The target is the periplasmic chaperone for outer membrane proteins Skp, from an unclassified Hydrogenobaculum.

Target sequence: MKNLKKMLKASALAVGLLSVLSASSYAGGFACVDTQEVMQKSTFAESLGKSLNDKVSEIRQKLKSYETELQNLQKEIESKAISKQAKKQKIKEYEDLRLKALEYQQDAQKELQAMQEKAGKEFTEALKNAVTSYAKSHNLEGVFDCNQMLYTGNLDITPSIIKTIDSAHK

Starting nanobody, numbered sequentially like the target: QVQLQESGGGLVQAGGSLRLSCAASGSTFGINAMGWYRQAPGKQRELVAVITGRSTKYADSVKGRFTISRDNAKNTVYLQMDSLRPEDTAVYYCNAKFQYVADLEYWGQGTQVTVSS

Predicted complex (target, then binder):
């Protein structure tokens, strides 16, 4: 309590401290970042998300292509105009294609998971670096996620962190 | 894959409280909204609460009694359920939706909540 009041007084006196490297007494402070808002609004985060979105679109298109081919083979198998020998051949084609589609789906799911993990690591590193840089330049003792605070007041530095991330990752 | 693991369900008397938790693990980048749905026997699954960033939305039937919250560092969403009623009896499912990919979402396996009269 006493140390916090002294820290707040020194922080209030620090208006000129950002331009001076003297060993003056000052109070540290706290801030918060809404990490979901950073993810939602950062253009760097958007660029990571675009790669994921493009990959999902590719996967969906390929799976739909498999689905269409399987439906066409099913119609041919059910046709009265097809010989017994030709039907047997179409059933084999159907089963071979079904297995191929399953393998593709499994491989695509693994690739998407790896891409999501990589994007998550890159975003987390960018966020941590931006918060650390901001905290050091503003003599902050700590930074919380805003949604862990009962009251944030004017401690929210989310816009500054978004700007820092996006400037660093053009 | 994102895996969603619910916990905290159980049997409770009417007027009681439960706290549900849902932890997301795996590749969680891009999760925008997390929330809770419930499905009573013979009924369709319905929204209970959703949190997007710091914004929350509740079904009318639970407003004032249930509170959703999120710990972004742990990728965990919570549902505090107070003043429970027998009609709150259902399987509660955690849901997570991605911001960047249309219709990409994940579901937990569900946790049973039973409110006895």
């Amino acid at each position: 309590m006493k140390n916090l009041k002294k820290m707040l007084k020194a922080s209030a006196l620090a208006v000129g401290l950002l331009s001076v490297l003297s060993a003056s007494s000052y109070a540290g402070g706290f801030a918060c970042v809404d990490t979901q808002e950073v993810m939602q609004k950062s253009t760097f985060a958007e660029s990571l998300g675009k790669s994921l979105n493009d990959k999902v679109s590719e996967i969906r298109q390929k799976l739909k292509s498999y689905e269409t081919e399987l439906q066409n083979l099913q119609k041919e198998i059910e046709s009265k105009a097809i010989s017994k020998q030709a039907k047997k051949q179409k059933i084999k084609e159907y089963e071979d294609l079904r297995l191929k589609a399953l393998e593709y789906q499994q491989d695509a799911q693994k690739e998407l998971q790896a891409m999501q993990e990589k994007a998550g690591k890159e975003f987390t590193e960018a966020l941590k670096n931006a918060v650390t840089s901001y905290a050091k330049s503003h003599n902050l003792e700590g930074v919380f996620d805003c949604n862990q605070m009962l009251y944030t007041g004017n401690l929210d530095i989310t816009p500054s962190i978004i700007k820092t991330i996006d400037s660093a990752h053009k | 894959q994102v895996q969603l693991q619910e916990s905290g369900g159980g049997l409770v008397q009417a007027g009681g409280s439960l706290r549900l938790s849902c932890a997301a693990s795996g590749s969680t980048f891009g999760i925008n909204a997390m929330g809770w749905y419930r499905q009573a026997p013979g009924k369709q699954r319905e929204l209970v609460a959703v949190i997007t960033g710091r914004s929350t939305k509740y079904a009318d039937s639970v407003k004032g009694r249930f509170t959703i919250s999120r710990d972004n560092a742990k990728n965990t969403v919570y549902l505090q359920m107070d003043s429970l009623r027998p009609e709150d009896t259902a399987v509660y499912y955690c849901n997570a939706k991605f911001q960047y990919v249309a219709d990409l979402e994940y579901w937990g396996q569900g946790t049973q909540v039973t409110v006895s009269s």

All structures and effects on binding described here are computational predictions, not measurements.

The first step puts glutamate in place of the nanobody's Ser27 and Ile31, and serine in place of Asp103. On the target, Ser27 contacts Gln116 and Glu117, the Ile31 backbone hydrogen-bonds to Gln36, and Asp103 grazes Arg60. Predicted affinity falls sharply, and the starting sequence remains the working design. No reliable complex emerges. Repulsion from the target's Glu117 is plausible, but no single mutation can be blamed.

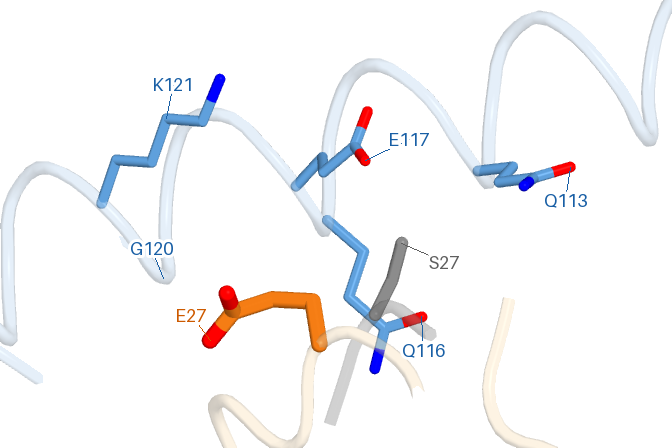
Glutamate in place of Ser27 near Gln116 and Glu117, with the old side chain gray, the new one orange and target residues blue. In every panel, a dashed line is a polar contact in that particular model; the text follows the consensus of the predictions, so the two can differ.

Next comes serine in place of Gly53, a CDR2 residue that brushes the target's Gln36 and Gln40. The modelled interaction gets much weaker, so glycine stays. The nanobody finds no convincing placement, perhaps because this loop needs a backbone shape that glycine adopts most easily.

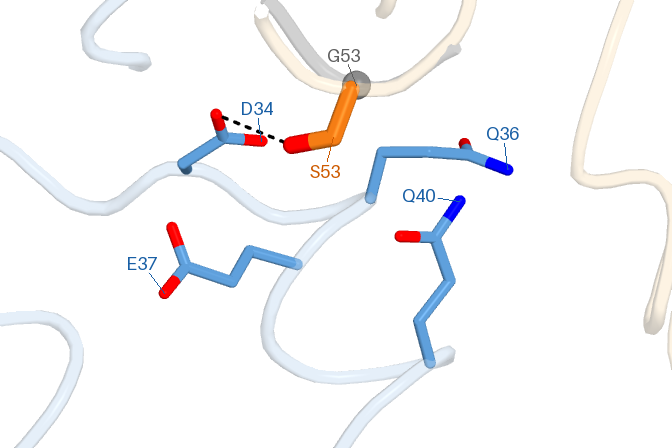
Serine in place of Gly53, with the target's Asp34, Gln36, Glu37 and Gln40.

In CDR1, aspartate is tried in place of Gly30, which lightly touches the target's Met39. Predicted binding is greatly reduced, and the mutation is dropped. With no dependable structure to inspect, we can only suspect that the side chain crowds or distorts the loop.

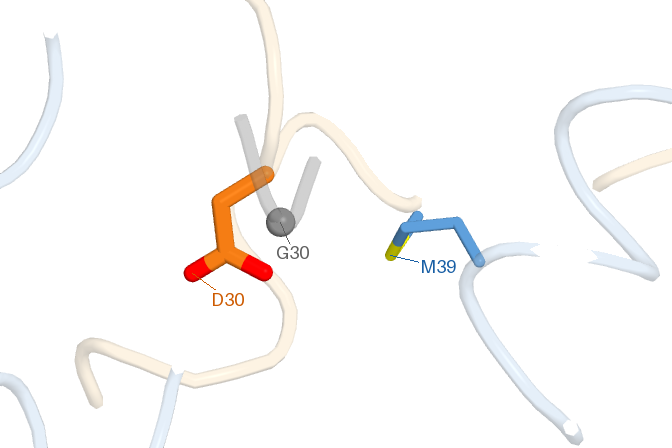
Aspartate in place of Gly30, beside the target's Met39.

Now consider valine in place of the nanobody's Phe29, whose ring nestles among the target's Met39, Leu48, Leu52, Ala119, Gly120 and Phe123. This is expected to hurt badly, and phenylalanine stays. The binding arrangement becomes uncertain. Valine is hydrophobic too, but probably too short to fill this pocket.

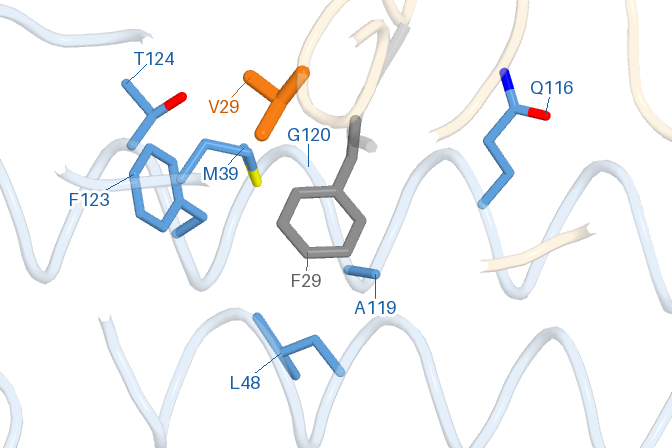
Valine in place of Phe29, among the target's Met39, Leu48, Ala119, Gly120 and Phe123.

The following step places glycine at Tyr106, a CDR3 residue in slight contact with the target's Gln116. Predicted binding is essentially unchanged, and the working design keeps tyrosine. Glycine makes no lasting contact, while the nanobody's Tyr100 gains packing on Met39 and its Val101 loses Asn53. The ring at 106 seems dispensable for binding.

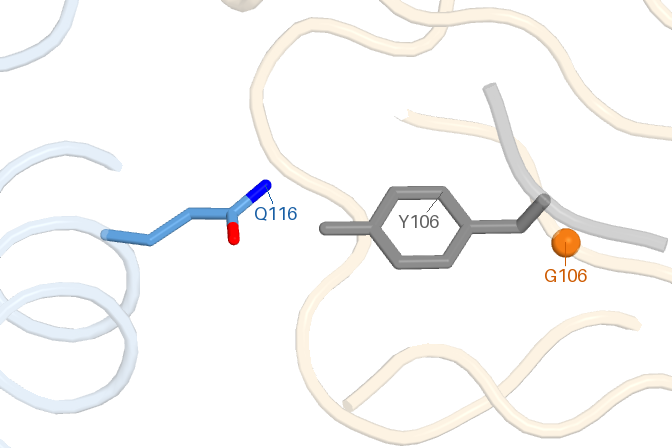
Glycine in place of Tyr106, near the target's Gln116.

Phenylalanine in place of Tyr100 removes one hydroxyl from CDR3. The tyrosine hydrogen-bonds to the backbone of the target's Met39 and rests against Glu46 and Gly49. Predicted affinity rises, and this becomes the working design. The hydrogen bond is gone, but the ring now packs against Met39 and Ala45 as well. Snug nonpolar contact is apparently worth more here than a hydroxyl, which must shed water to bind.

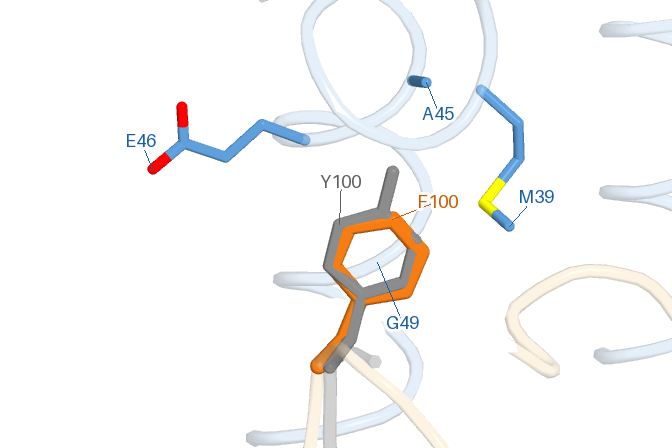
Phenylalanine in place of Tyr100, with the target's Met39, Ala45, Glu46 and Gly49.

Three nanobody mutations then arrive together: glycine in place of Asn32, histidine in place of Gln99 and aspartate in place of Ala102. Asn32 and Gln99 both pack against and hydrogen-bond to the target's Gln40, and the Ala102 backbone bonds to Arg60. The modelled interaction gets stronger, and all three are carried forward. Gly32 makes only light contact, His99 keeps its predecessor's contacts and adds Met39, and Asp102 retains the backbone bond. Elsewhere, the nanobody's Asn72 gains a hydrogen bond to Asn147 and its Phe29 loses Met39. Histidine's packing or aspartate's charge near Arg60 might help, but their effects cannot be separated.

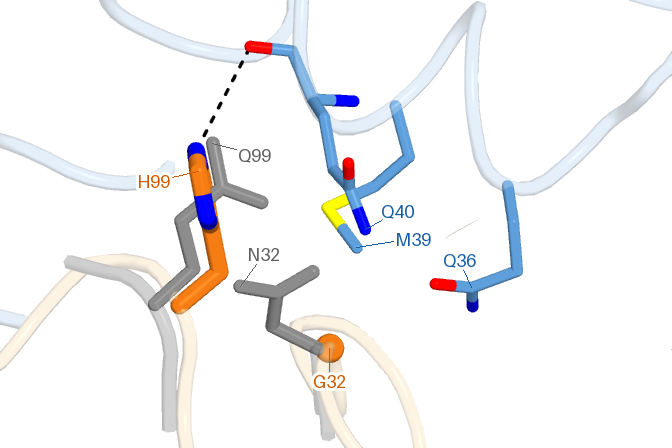
Histidine in place of Gln99 and glycine in place of Asn32, with the target's Gln36, Met39 and Gln40.

Proline is next in place of the nanobody's Phe29, which fills its pocket and now also makes a backbone hydrogen bond to the target's Gln116. Predicted affinity decreases steeply, and the mutation is discarded. No trustworthy complex forms. Like valine, proline probably leaves the pocket underfilled, and it also constrains the backbone.

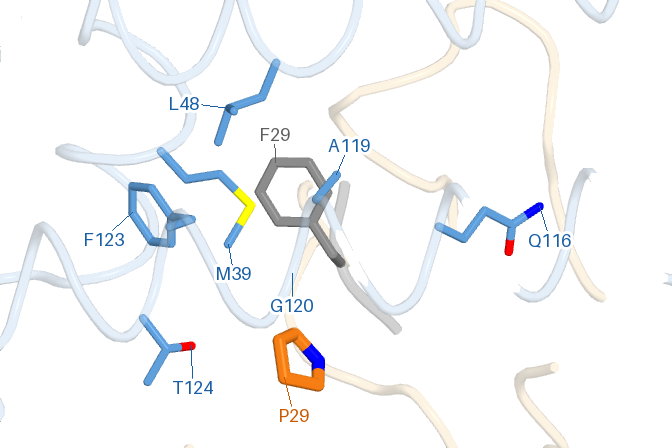
Proline in place of Phe29, with the target's Leu48, Gln116, Ala119, Gly120 and Phe123.

With glycine in place of Asp103, CDR3 loses a side chain that only skims the target's Arg60. Predicted affinity holds about level, so aspartate is retained. Glycine skims Arg60 too, suggesting that this charge contributes little.

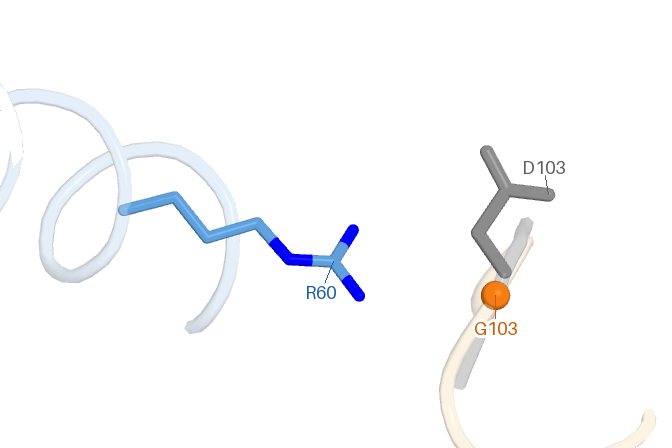
Glycine in place of Asp103, beside the target's Arg60.

Another step combines lysine in place of the nanobody's Ser27, tyrosine in place of Phe29 and asparagine in place of Thr52. On the target, Ser27 contacts Gln116, Phe29 occupies the pocket and Thr52 grazes Gln40. Predicted binding is severely reduced, and none is kept. Lys27 forms a salt bridge with Glu117, and Asn52 contacts Gln36 and hydrogen-bonds to Gln40. However, Tyr29 lies against Gly120, Lys121 and Thr124, away from the pocket's leucines, and the nanobody's hydrogen bonds from Ile31 to Gln36 and from Arg70 and Asn72 to Asn147 give way to others. New polar contacts probably cannot repay the lost burial, though any of the mutations could cause the shift.

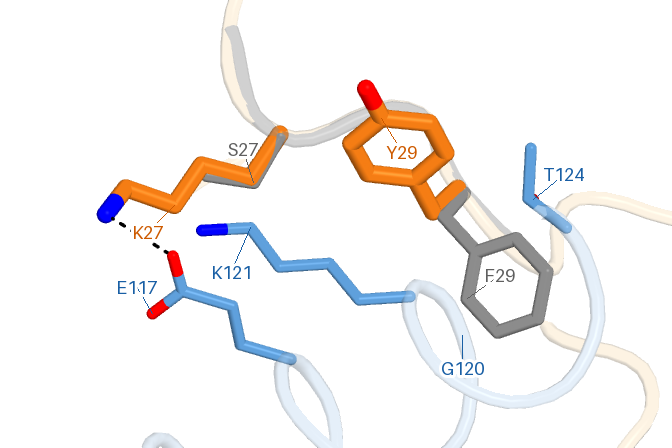
Tyrosine in place of Phe29 and lysine in place of Ser27, with the old binder overlaid on the new pose near the target's Glu117, Gly120, Lys121 and Thr124.

Tyrosine in place of the pocket residue Phe29 is then joined by serine in place of Gly53 and phenylalanine in place of Leu104. The nanobody's Gly53 brushes the target's Gln36 and Gln40, and Leu104 brushes Arg60. Predicted affinity falls a long way, and the working design stands. No reliable pose remains. Serine at 53 was very damaging alone, so this says little about the other two mutations.

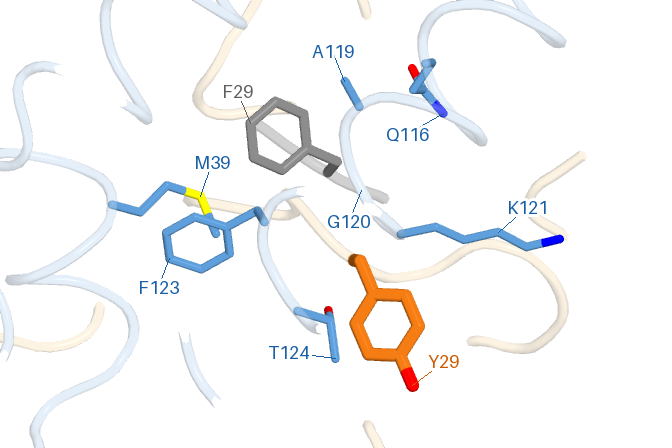
Tyrosine in place of Phe29, with the target's Met39, Ala119, Gly120 and Phe123.

Now phenylalanine goes in place of both Gly32 and His99 of the nanobody, and glycine in place of Val101. Gly32 and His99 lie by the target's Met39 and Gln40, while Val101 packs against Asn53 and Val56. The modelled interaction gets far weaker, and the set is rejected. Without a credible complex the cause is unclear: two phenyl rings may crowd one patch, or the valine's packing may be missed.

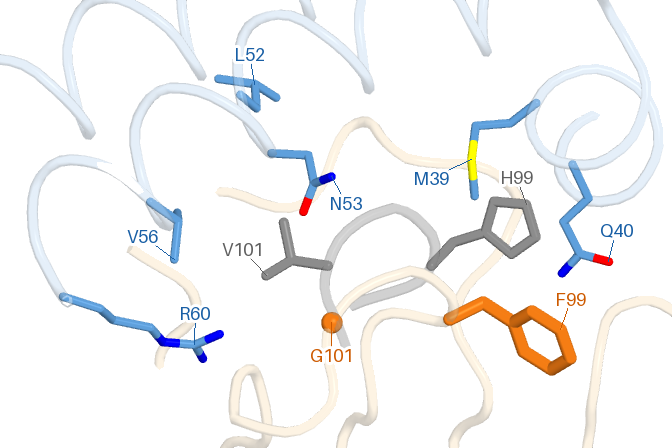
Phenylalanine in place of His99 and glycine in place of Val101, overlaid on the earlier design's pose with the target's Met39, Gln40, Asn53 and Val56.

Alanine in place of the nanobody's Gly30 adds just a methyl group beside the target's Met39. Predicted affinity decreases drastically, so glycine remains. The pose is again uncertain. Since alanine and aspartate fare alike, charge alone cannot be the explanation; tight space or a glycine-specific backbone conformation would fit both.

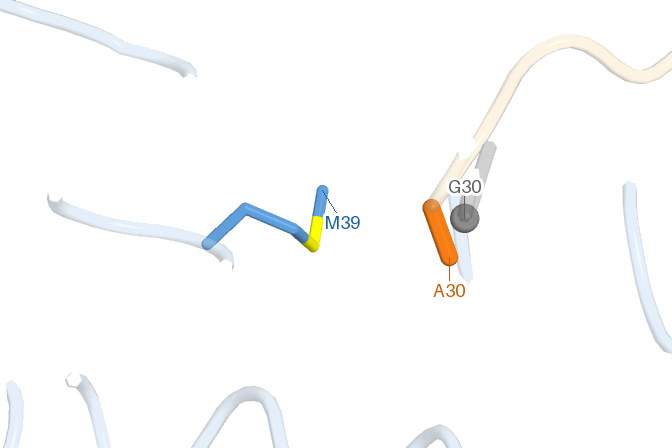
Alanine in place of Gly30, beside the target's Met39.

Next is phenylalanine in place of Val101, the CDR3 residue resting on the target's Asn53 and Val56. Predicted binding is reduced, and valine stays. The ring keeps Asn53 but trades Val56 for Arg60, suggesting that it is too bulky to sit where valine does.

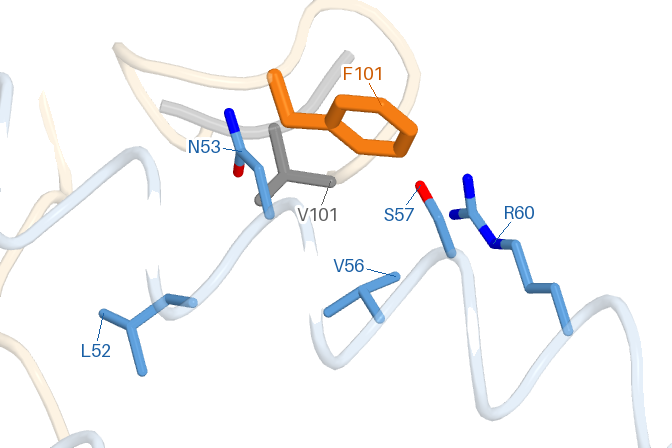
Phenylalanine in place of Val101, with the target's Asn53, Val56 and Arg60.

Isoleucine in place of the same valine adds one carbon next to the target's Asn53 and Val56. Predicted affinity is about the same, and the mutation is not adopted. Isoleucine keeps both contacts and reaches Leu52, so this surface seems to accept either branched side chain.

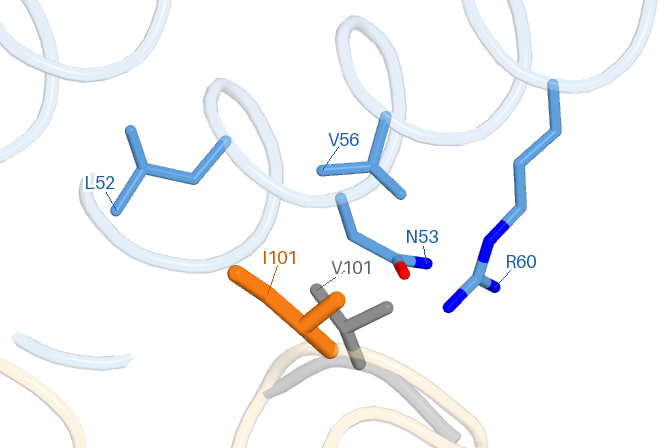
Isoleucine in place of Val101, with the target's Leu52, Asn53 and Val56.

Back in CDR1, glycine goes in place of Ser27, which packs against the target's Gln116 and bonds to it through the backbone. Predicted binding is effectively unchanged, and serine stays. The backbone bond survives and the nanobody's Gln1 gains one to Gln113, so the serine side chain appears to matter little.

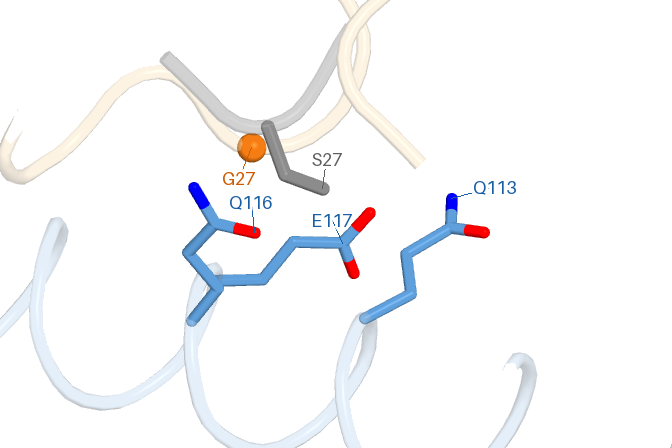
Glycine in place of Ser27, with the target's Gln113, Gln116 and Glu117.

Asparagine is then tried in place of Phe98, a CDR3 residue that leans on the target's Leu52. Predicted affinity increases, and the mutation joins the working design. Asn98 only grazes Gln116, but the nanobody's Val101 now packs against Leu52 and the Asp102 backbone gains a hydrogen bond to Asn53. Removing the ring may let the loop settle more closely on the helix.

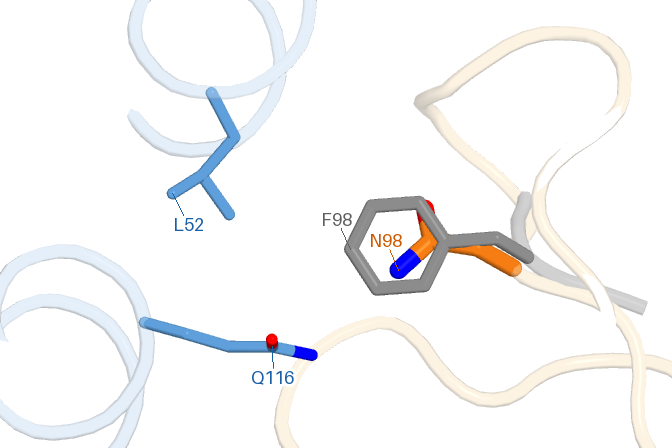
Asparagine in place of Phe98, with the target's Leu52 and Gln116.

This is the best design overall, carrying Gly32, Asn98, His99, Phe100 and Asp102. Its interface is confidently modelled, and its predicted binding is greatly improved over the start.

Final sequence: QVQLQESGGGLVQAGGSLRLSCAASGSTFGIGAMGWYRQAPGKQRELVAVITGRSTKYADSVKGRFTISRDNAKNTVYLQMDSLRPEDTAVYYCNAKNHFVDDLEYWGQGTQVTVSS

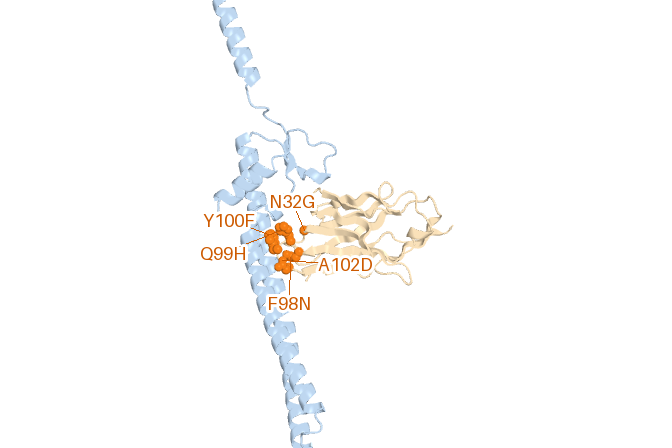
The whole final complex, with the target pale blue, the nanobody pale orange and side chains that differ from the start as orange spheres.

For this target, the predictions favor phenylalanine at nanobody position 29, filling the pocket around Leu48, Leu52 and Phe123, and another at 100, against Met39, Ala45 and Gly49. They favor valine or isoleucine at 101, asparagine over phenylalanine at 98, and glycine at 30 and 53. Gly32, His99 and Asp102 are supported only as a group.

Polar contacts complete the modelled interface, though the residues at 54, 70 and 72 were never varied. The nanobody's Arg54 forms salt bridges with the target's Asp34, Glu37 and Asp156, its framework Arg70 and Asn72 engage the patch around Gln36 and Asn147, and backbone groups at 102 and 103 bond to Arg60. Side chains at 27, 103 and 106 appear individually dispensable. The predictions argue against shrinking Phe29, adding side chains at 30 or 53, placing an aromatic ring at 101, or trading buried hydrophobic contact for new polar bonds.